# Reading a minibinder's interface with thiamine diphosphokinase

Target, thiamine diphosphokinase from Bacillaceae: MTRVGIVGNGPKEQLPNLLTYQEEVDFWIGADRGALYLAEQGITIDIALGDFDSVTESEYAIIEKHAELFDKHPVMKNQTDLEIAIETGKKKEASEFYLFGATGGRLDHALMNLQLLYPLLQQGKRAVILDKGNRIEMLKPGSYSVEEEGYSYISFLAFTPVAAGLTLTGFVYPLENKTIHWGSSLCISNELSQKKGTFSFSKGILILVKSYDAV

Starting binder, 70 residues: SLEDLEMKFLWLATAQEFVQFLKENREKLPFLSDEDYDYIVDSLEKNPDDEDTQNDLDAMFAEKIQKAIQ

The target site combines helix residues Tyr118 and Gln122, loops bearing Lys140, Pro141, Phe159 to Pro161, Gly204 and Ile205, and strands bearing Val162, Ala164, Gly165, Asn177 to Thr179, Ser202 and Lys203. The binder meets it with helix 1, the following loop and helix 4. Throughout, residues numbered above 100 are the target's and the rest are the binder's.

All structures and binding outcomes here are computed, and none has been checked by experiment. Each round modifies the baseline, the best design so far.

## Round 1

Problem: Is predicted binding diminished with tryptophan in place of Ala13 and glutamine in place of Ala59?

Solution: Yes, greatly, so the baseline stays. Ala13, in the loop, grazes Pro161, Val162 and Lys203, while Ala59, on helix 4, grazes Ser202. The variant has no reliable pose, perhaps because one or both spaces are too tight for larger side chains.

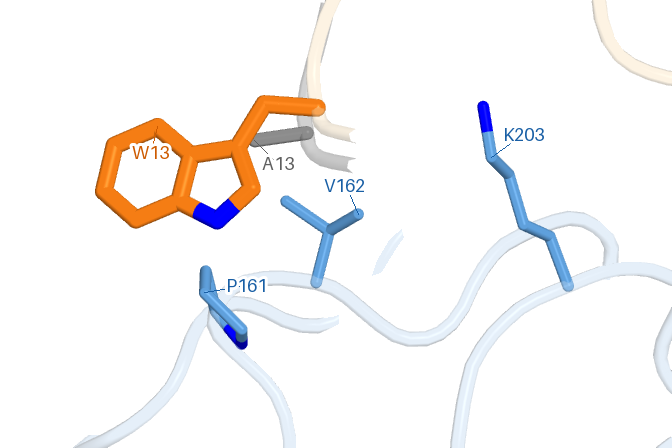
Tryptophan in place of Ala13 near Pro161, Val162 and Lys203, with the old side chain gray, the new one orange and target residues blue. Throughout, dashed lines are the polar contacts of just the one model drawn; the discussion ignores those that don't recur across predictions.

## Round 2

Problem: Classify phenylalanine in place of Ala13, with alanine in place of Asn55, as affinity-enhancing, affinity-reducing or neutral in the model.

Solution: Strongly affinity-reducing, and both are dropped. Asn55, on helix 4, lies against Ala164 and Gly165 and hydrogen-bonds with Asn177 and Ser202. Alanine lacks its polar amide, and position 13 again gains bulk. Either could explain why the binder cannot be placed with confidence.

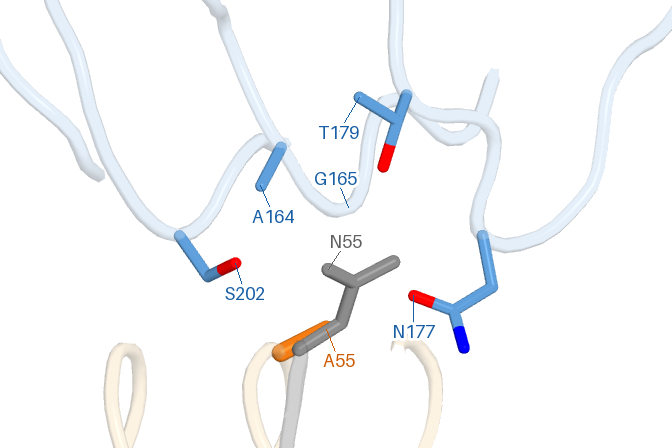
Alanine in place of Asn55 near Ala164, Gly165, Asn177 and Ser202.

## Round 3

Problem: Are glutamine in place of Glu51 and lysine in place of Asn55 likely to make the binder stickier?

Solution: No, likely less sticky, and the baseline stands. Glu51, on helix 4, hydrogen-bonds to Thr179. The variant's pose is uncertain. Glutamine removes a negative charge, while lysine may be too long to reproduce Asn55's bonds.

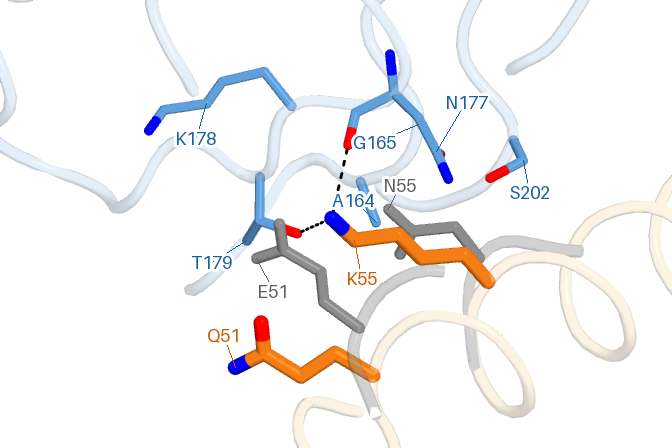
Lysine in place of Asn55 and glutamine in place of Glu51, near Asn177, Lys178 and Thr179.

## Round 4

Problem: Is modeled binding diminished with tyrosine in place of Leu10 and phenylalanine in place of Gln66?

Solution: No, it is enhanced, and both enter the baseline. On helix 1, Leu10 rests on Pro141, Gly204 and Ile205. Tyrosine gives up Ile205 but reaches Lys140 and Lys203, whose long carbon chains can suit an aromatic ring.

On helix 4, Phe66 loses Gln66's hydrogen bond to the Pro141 backbone and finds no lasting contact. Asp56 gains a bond to Asn177 as Asp52 and Asn55 each lose one, and Asn55 leaves Ala164. The ring at 10 is a plausible source of the gain, but is not tested alone.

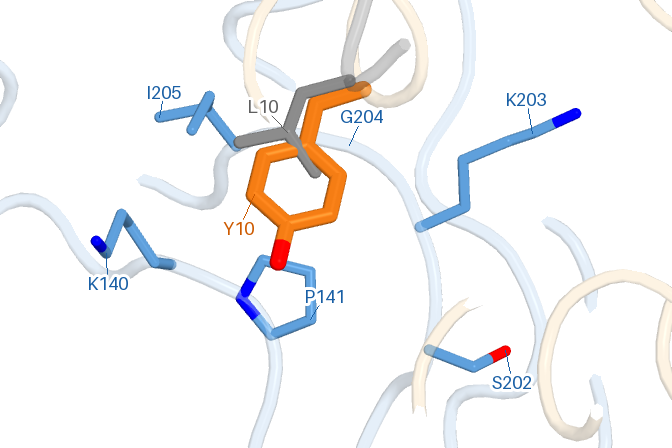
Tyrosine in place of Leu10 among Lys140, Pro141, Lys203, Gly204 and Ile205.

## Round 5

Problem: How would you classify the predicted effect on affinity of methionine in place of Tyr10 and isoleucine in place of Leu12?

Solution: Affinity-reducing, so neither is kept. Met10 picks up Ile205 but loses Lys140, and its flexible chain may fit less snugly than a ring. In the loop, Ile12 preserves Leu12's backbone hydrogen bond to Lys203. New packing by Met7 on Tyr118 and Ala13 on Val162 evidently does not compensate.

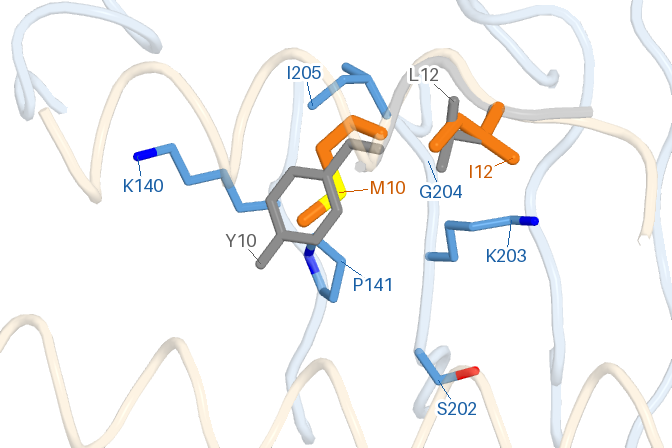
Methionine in place of Tyr10 and isoleucine in place of Leu12, near Lys140, Pro141, Lys203 and Ile205.

## Round 6

Problem: Should proline in place of Tyr10 and aspartate in place of Glu51 make the binder stickier?

Solution: No, it is likely far less sticky, and the baseline holds. No trustworthy pose emerges. Proline removes the ring lying on Pro141 and tends to disrupt helices, while the shorter aspartate may fall short of Thr179.

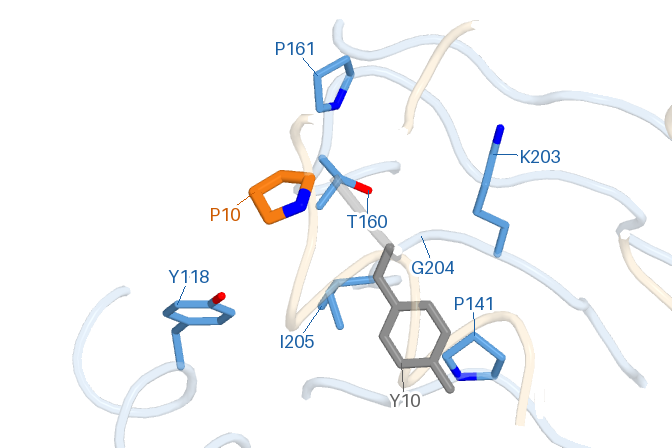
Proline in place of Tyr10, laid onto the baseline's pose near Pro141, Lys203 and Gly204.

## Round 7

Problem: Does computed binding diminish with leucine in place of Tyr10 and tryptophan in place of Ala13?

Solution: Yes, sharply, and both are discarded. The variant has no dependable pose. Leucine at 10 docks in the starting design, whereas every large ring tried at 13 accompanies an uncertain pose, so crowding near Pro161 is the stronger suspect.

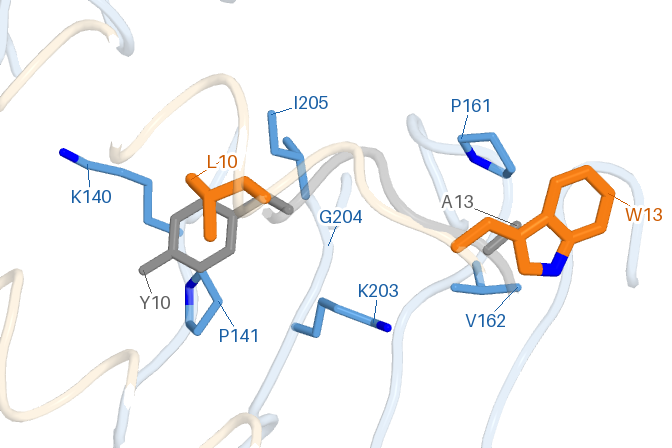
Leucine in place of Tyr10 and tryptophan in place of Ala13, near Pro141, Pro161, Val162 and Lys203.

## Round 8

Problem: Is leucine in place of Tyr10, with valine in place of Leu12, predicted to enhance affinity, reduce it or be neutral?

Solution: To reduce it greatly, leaving the baseline unchanged. The binder's placement is again unresolved. Besides the loss of the ring, valine's branching close to the backbone might disturb the loop's bond to Lys203. However, similarly branched isoleucine keeps that bond, so the cause is unclear.

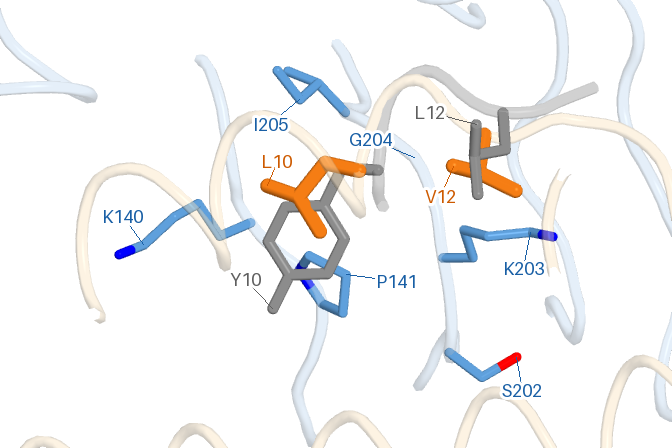
Leucine in place of Tyr10 and valine in place of Leu12, near Pro141, Lys203 and Gly204.

## Round 9

Problem: Is the binder likely to be stickier with isoleucine in place of Leu12 and proline in place of Glu51?

Solution: No, likely less sticky, and neither carries forward. Ile12 retains the backbone bond to Lys203, but Pro51 has no polar side chain for Thr179 and makes no stable contact. Asp56 also loses Asn177, suggesting a loosened helix 4. Met7 trades Gln122 for Tyr118, and Ala13 settles on Val162.

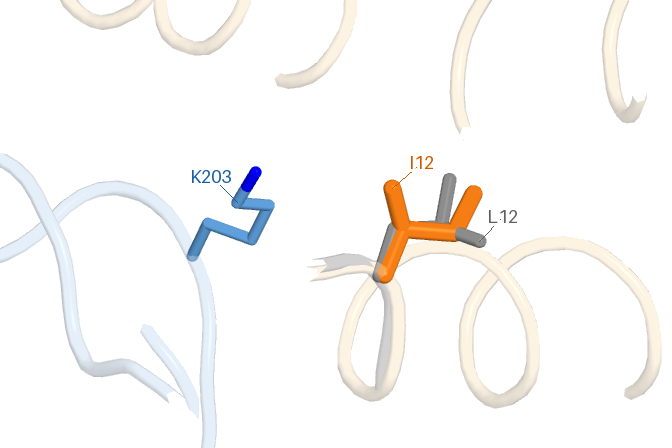
Isoleucine in place of Leu12 beside Lys203.

## Round 10

Problem: Is predicted binding diminished with asparagine in place of Phe9 and valine in place of Ala59?

Solution: Yes, severely, so the baseline remains. Phe9, on helix 1, leans on Lys203, and a small polar amide offers much less surface for that. Valine may crowd Ser202. Without a credible pose, the two effects cannot be separated.

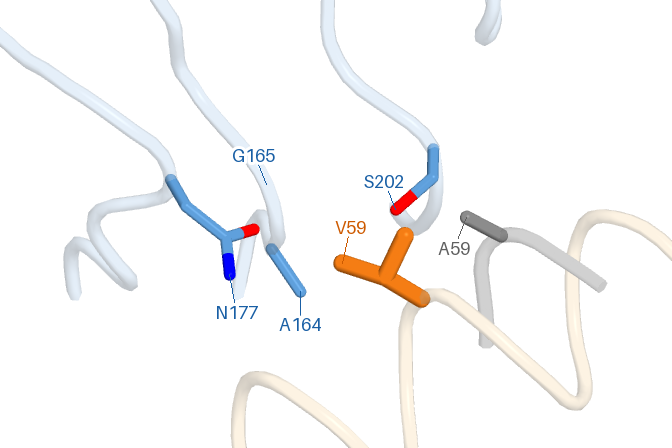
Valine in place of Ala59 near Ala164, Gly165, Asn177 and Ser202.

## Round 11

Problem: Classify the modeled effect on affinity of glutamine in place of Glu51 and glutamate in place of Asp58.

Solution: Strongly affinity-reducing, and both are set aside. Gln51 still hydrogen-bonds to Thr179, though it no longer packs there. On helix 4, Glu58 keeps Asp58's packing and salt bridge with Lys203. Met7 gains Tyr118, and Asn55 regains a bond to Asn177. These contacts do not explain so large a loss.

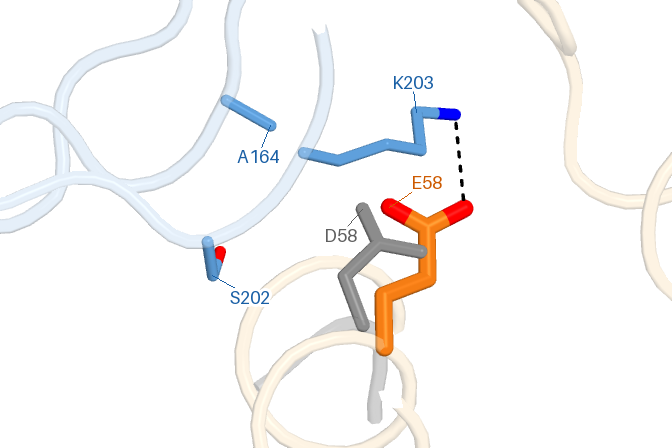
Glutamate in place of Asp58 near Ala164, Ser202 and Lys203.

## Round 12

Problem: Are lysine in place of Asp52 and tyrosine in place of Asp58 likely to make the binder stickier?

Solution: Yes, likely stickier, and this becomes the baseline. Position 52, on helix 4, only brushes Asn177 before and after. Tyr58 gives up the salt bridge but lies across both Lys203 and Ala164. New hydrogen bonds join Phe9's backbone to Lys203 and Glu51 to Thr179's backbone.

An exposed salt bridge competes with water, so covering nonpolar surface may be worth more here. The charge reversal at 52 could also contribute.

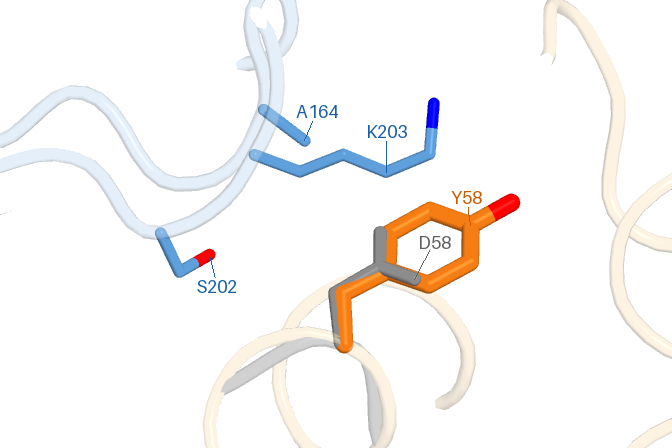
Tyrosine in place of Asp58 near Ala164, Ser202 and Lys203.

## Round 13

Problem: Is binding expected to diminish with tyrosine in place of Trp11 and glutamate in place of Leu12?

Solution: Yes, greatly, and neither is adopted. Trp11, at the end of helix 1, hydrogen-bonds to Tyr118 and nestles against it, Phe159, Thr160 and Pro161. A smaller ring may fill this patch poorly, and glutamate adds charge next door. The model settles on no convincing pose.

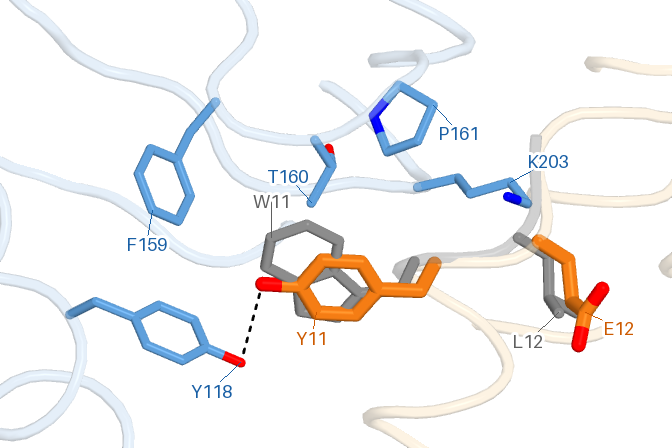
Tyrosine in place of Trp11 and glutamate in place of Leu12, near Tyr118, Phe159, Pro161 and Lys203.

## Round 14

Problem: Is isoleucine in place of Leu12, with methionine in place of Glu51, affinity-enhancing, affinity-reducing or neutral in the model?

Solution: Strongly affinity-reducing, so the baseline stays. Met51 touches Thr179 but cannot replace glutamate's hydrogen bonds to its side chain and backbone, a plausible cost. Ile12 keeps its backbone bond, yet helix 1 loses Met7's contact with Lys140, along with Phe9's bond and Tyr10's packing at Lys203.

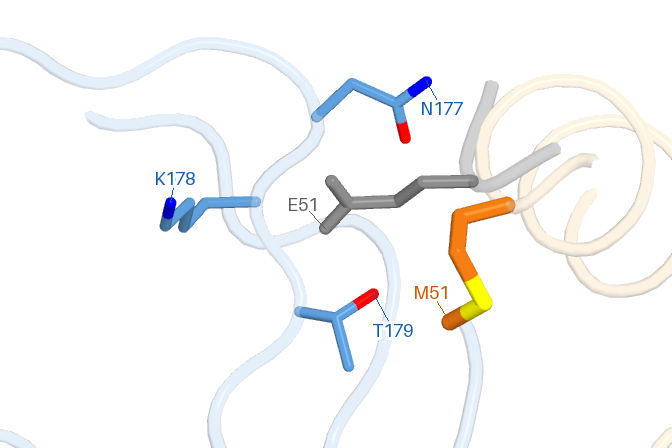
Methionine in place of Glu51 near Asn177, Lys178 and Thr179.

## Round 15

Problem: Should tryptophan in place of Phe9 and glutamate in place of Tyr58 make the binder stickier?

Solution: No, it is likely much less sticky, and the pair is dropped. Trp9 rests on Lys203 without the backbone bond. Glu58 restores a salt bridge but uncovers Ala164. Glu51 loses Thr179's backbone, Ala13 leaves Pro161, and Met7 trades Lys140 for Tyr118. As in round 12, charge pairing at 58 seems less useful than a ring.

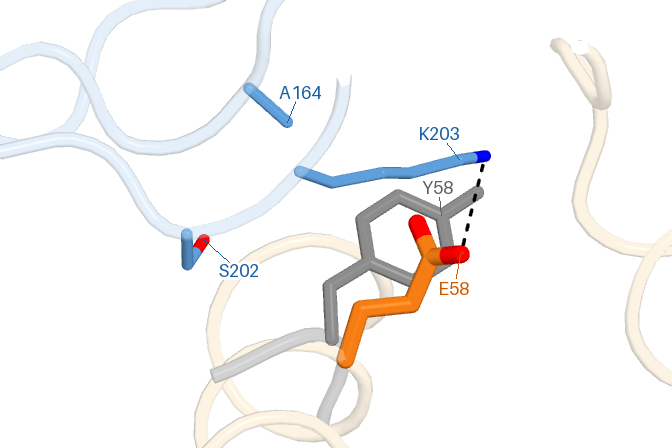
Glutamate in place of Tyr58 near Ala164, Ser202 and Lys203.

## Round 16

Problem: Does modeled binding diminish with isoleucine in place of Phe9 and arginine in place of Asn55?

Solution: Yes, steeply, and the baseline stands. Asn55 now sits on Gly165 and hydrogen-bonds to Thr179 and the Asn177 backbone. Arginine is probably too long for that niche, while isoleucine removes a ring from Lys203. The resulting pose is too uncertain to interpret.

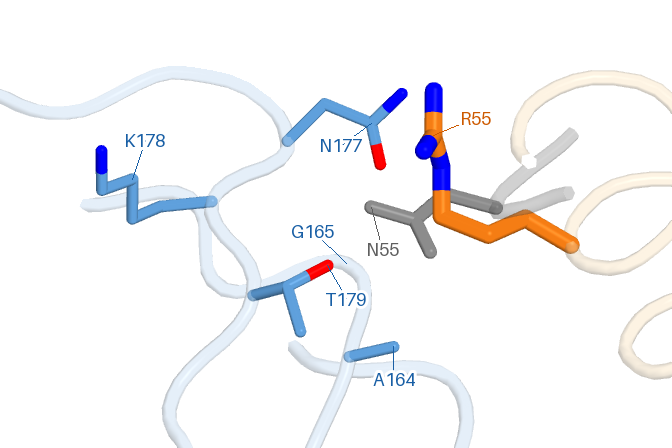
Arginine in place of Asn55 near Gly165, Asn177 and Thr179.

## Round 17

Problem: Classify the predicted effect on affinity of leucine in place of Phe9 and asparagine in place of Tyr58.

Solution: Strongly affinity-reducing, and neither is kept. Leu9 only skims Lys203, while Asn58 touches it but misses Ala164. Tyr10 also slips off Lys203. Despite new packing by Met7 on Tyr118 and Asn55 on Asn177, stripping the aromatic cover from this lysine appears costly.

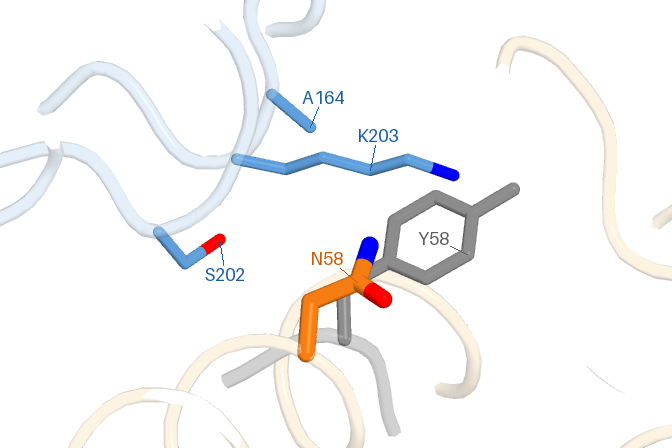
Asparagine in place of Tyr58 near Ala164, Ser202 and Lys203.

## Round 18

Problem: Are arginine in place of Glu6 and tryptophan in place of Phe9 likely to make the binder stickier?

Solution: Yes, likely stickier, and both are kept. On helix 1, Arg6 replaces a salt bridge to Lys140 with a nearby like charge, normally unfavorable, but Glu3 takes over the bridge. Met7 shifts from Gln122 and Lys140 to Tyr118.

Trp9 keeps both the packing and the backbone bond at Lys203. Its broader ring may help, though neither substitution is isolated. Its presence here suggests that round 15 suffered mainly from losing Tyr58.

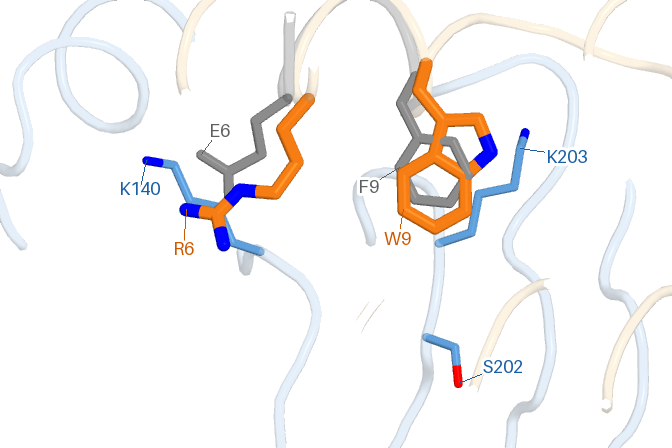
Tryptophan in place of Phe9 and arginine in place of Glu6, near Lys140, Ser202 and Lys203.

## What this target wants

The best design comes from round 18 and carries Arg6, Trp9, Tyr10, Lys52, Tyr58 and Phe66. Its interface is modeled with confidence, and its predicted binding is far better than the starting binder's.

Final binder: SLEDLRMKWYWLATAQEFVQFLKENREKLPFLSDEDYDYIVDSLEKNPDDEKTQNDLYAMFAEKIFKAIQ

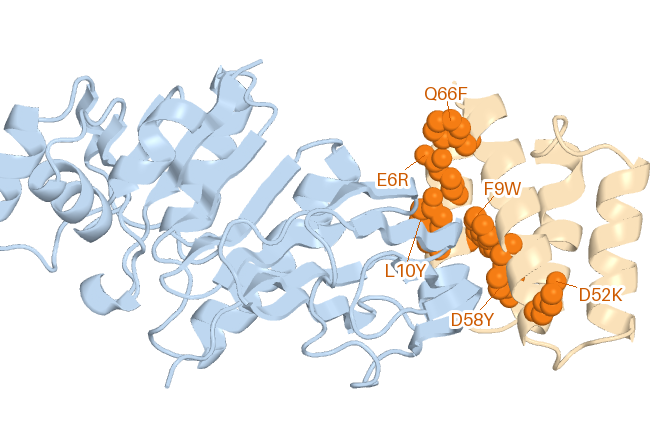
The final complex, with the target pale blue, the binder pale orange and side chains that differ from the start as orange spheres.

Because substitutions come in pairs, preferences at single positions are inferences. The predictions favor aromatic side chains at binder positions 9, 10 and 58 around the target's Lys203, with Tyr10 extending to Pro141 and Gly204, and Tyr58 to Ala164. They favor keeping Trp11 against Tyr118 and Phe159 to Pro161, and Leu12 with its backbone bonded to Lys203.

Along the target's Asn177 to Thr179 strand, they favor the hydrogen-bonding side chains of Glu51, Asn55 and Asp56. Lys140 has an acidic partner in Glu3, while the value of Arg6, Lys52 and Phe66 remains unclear.

The predictions argue against bulk at 13 or 59, proline at 10 or 51, long positive side chains at 55, and giving up a ring at 58 to make a salt bridge.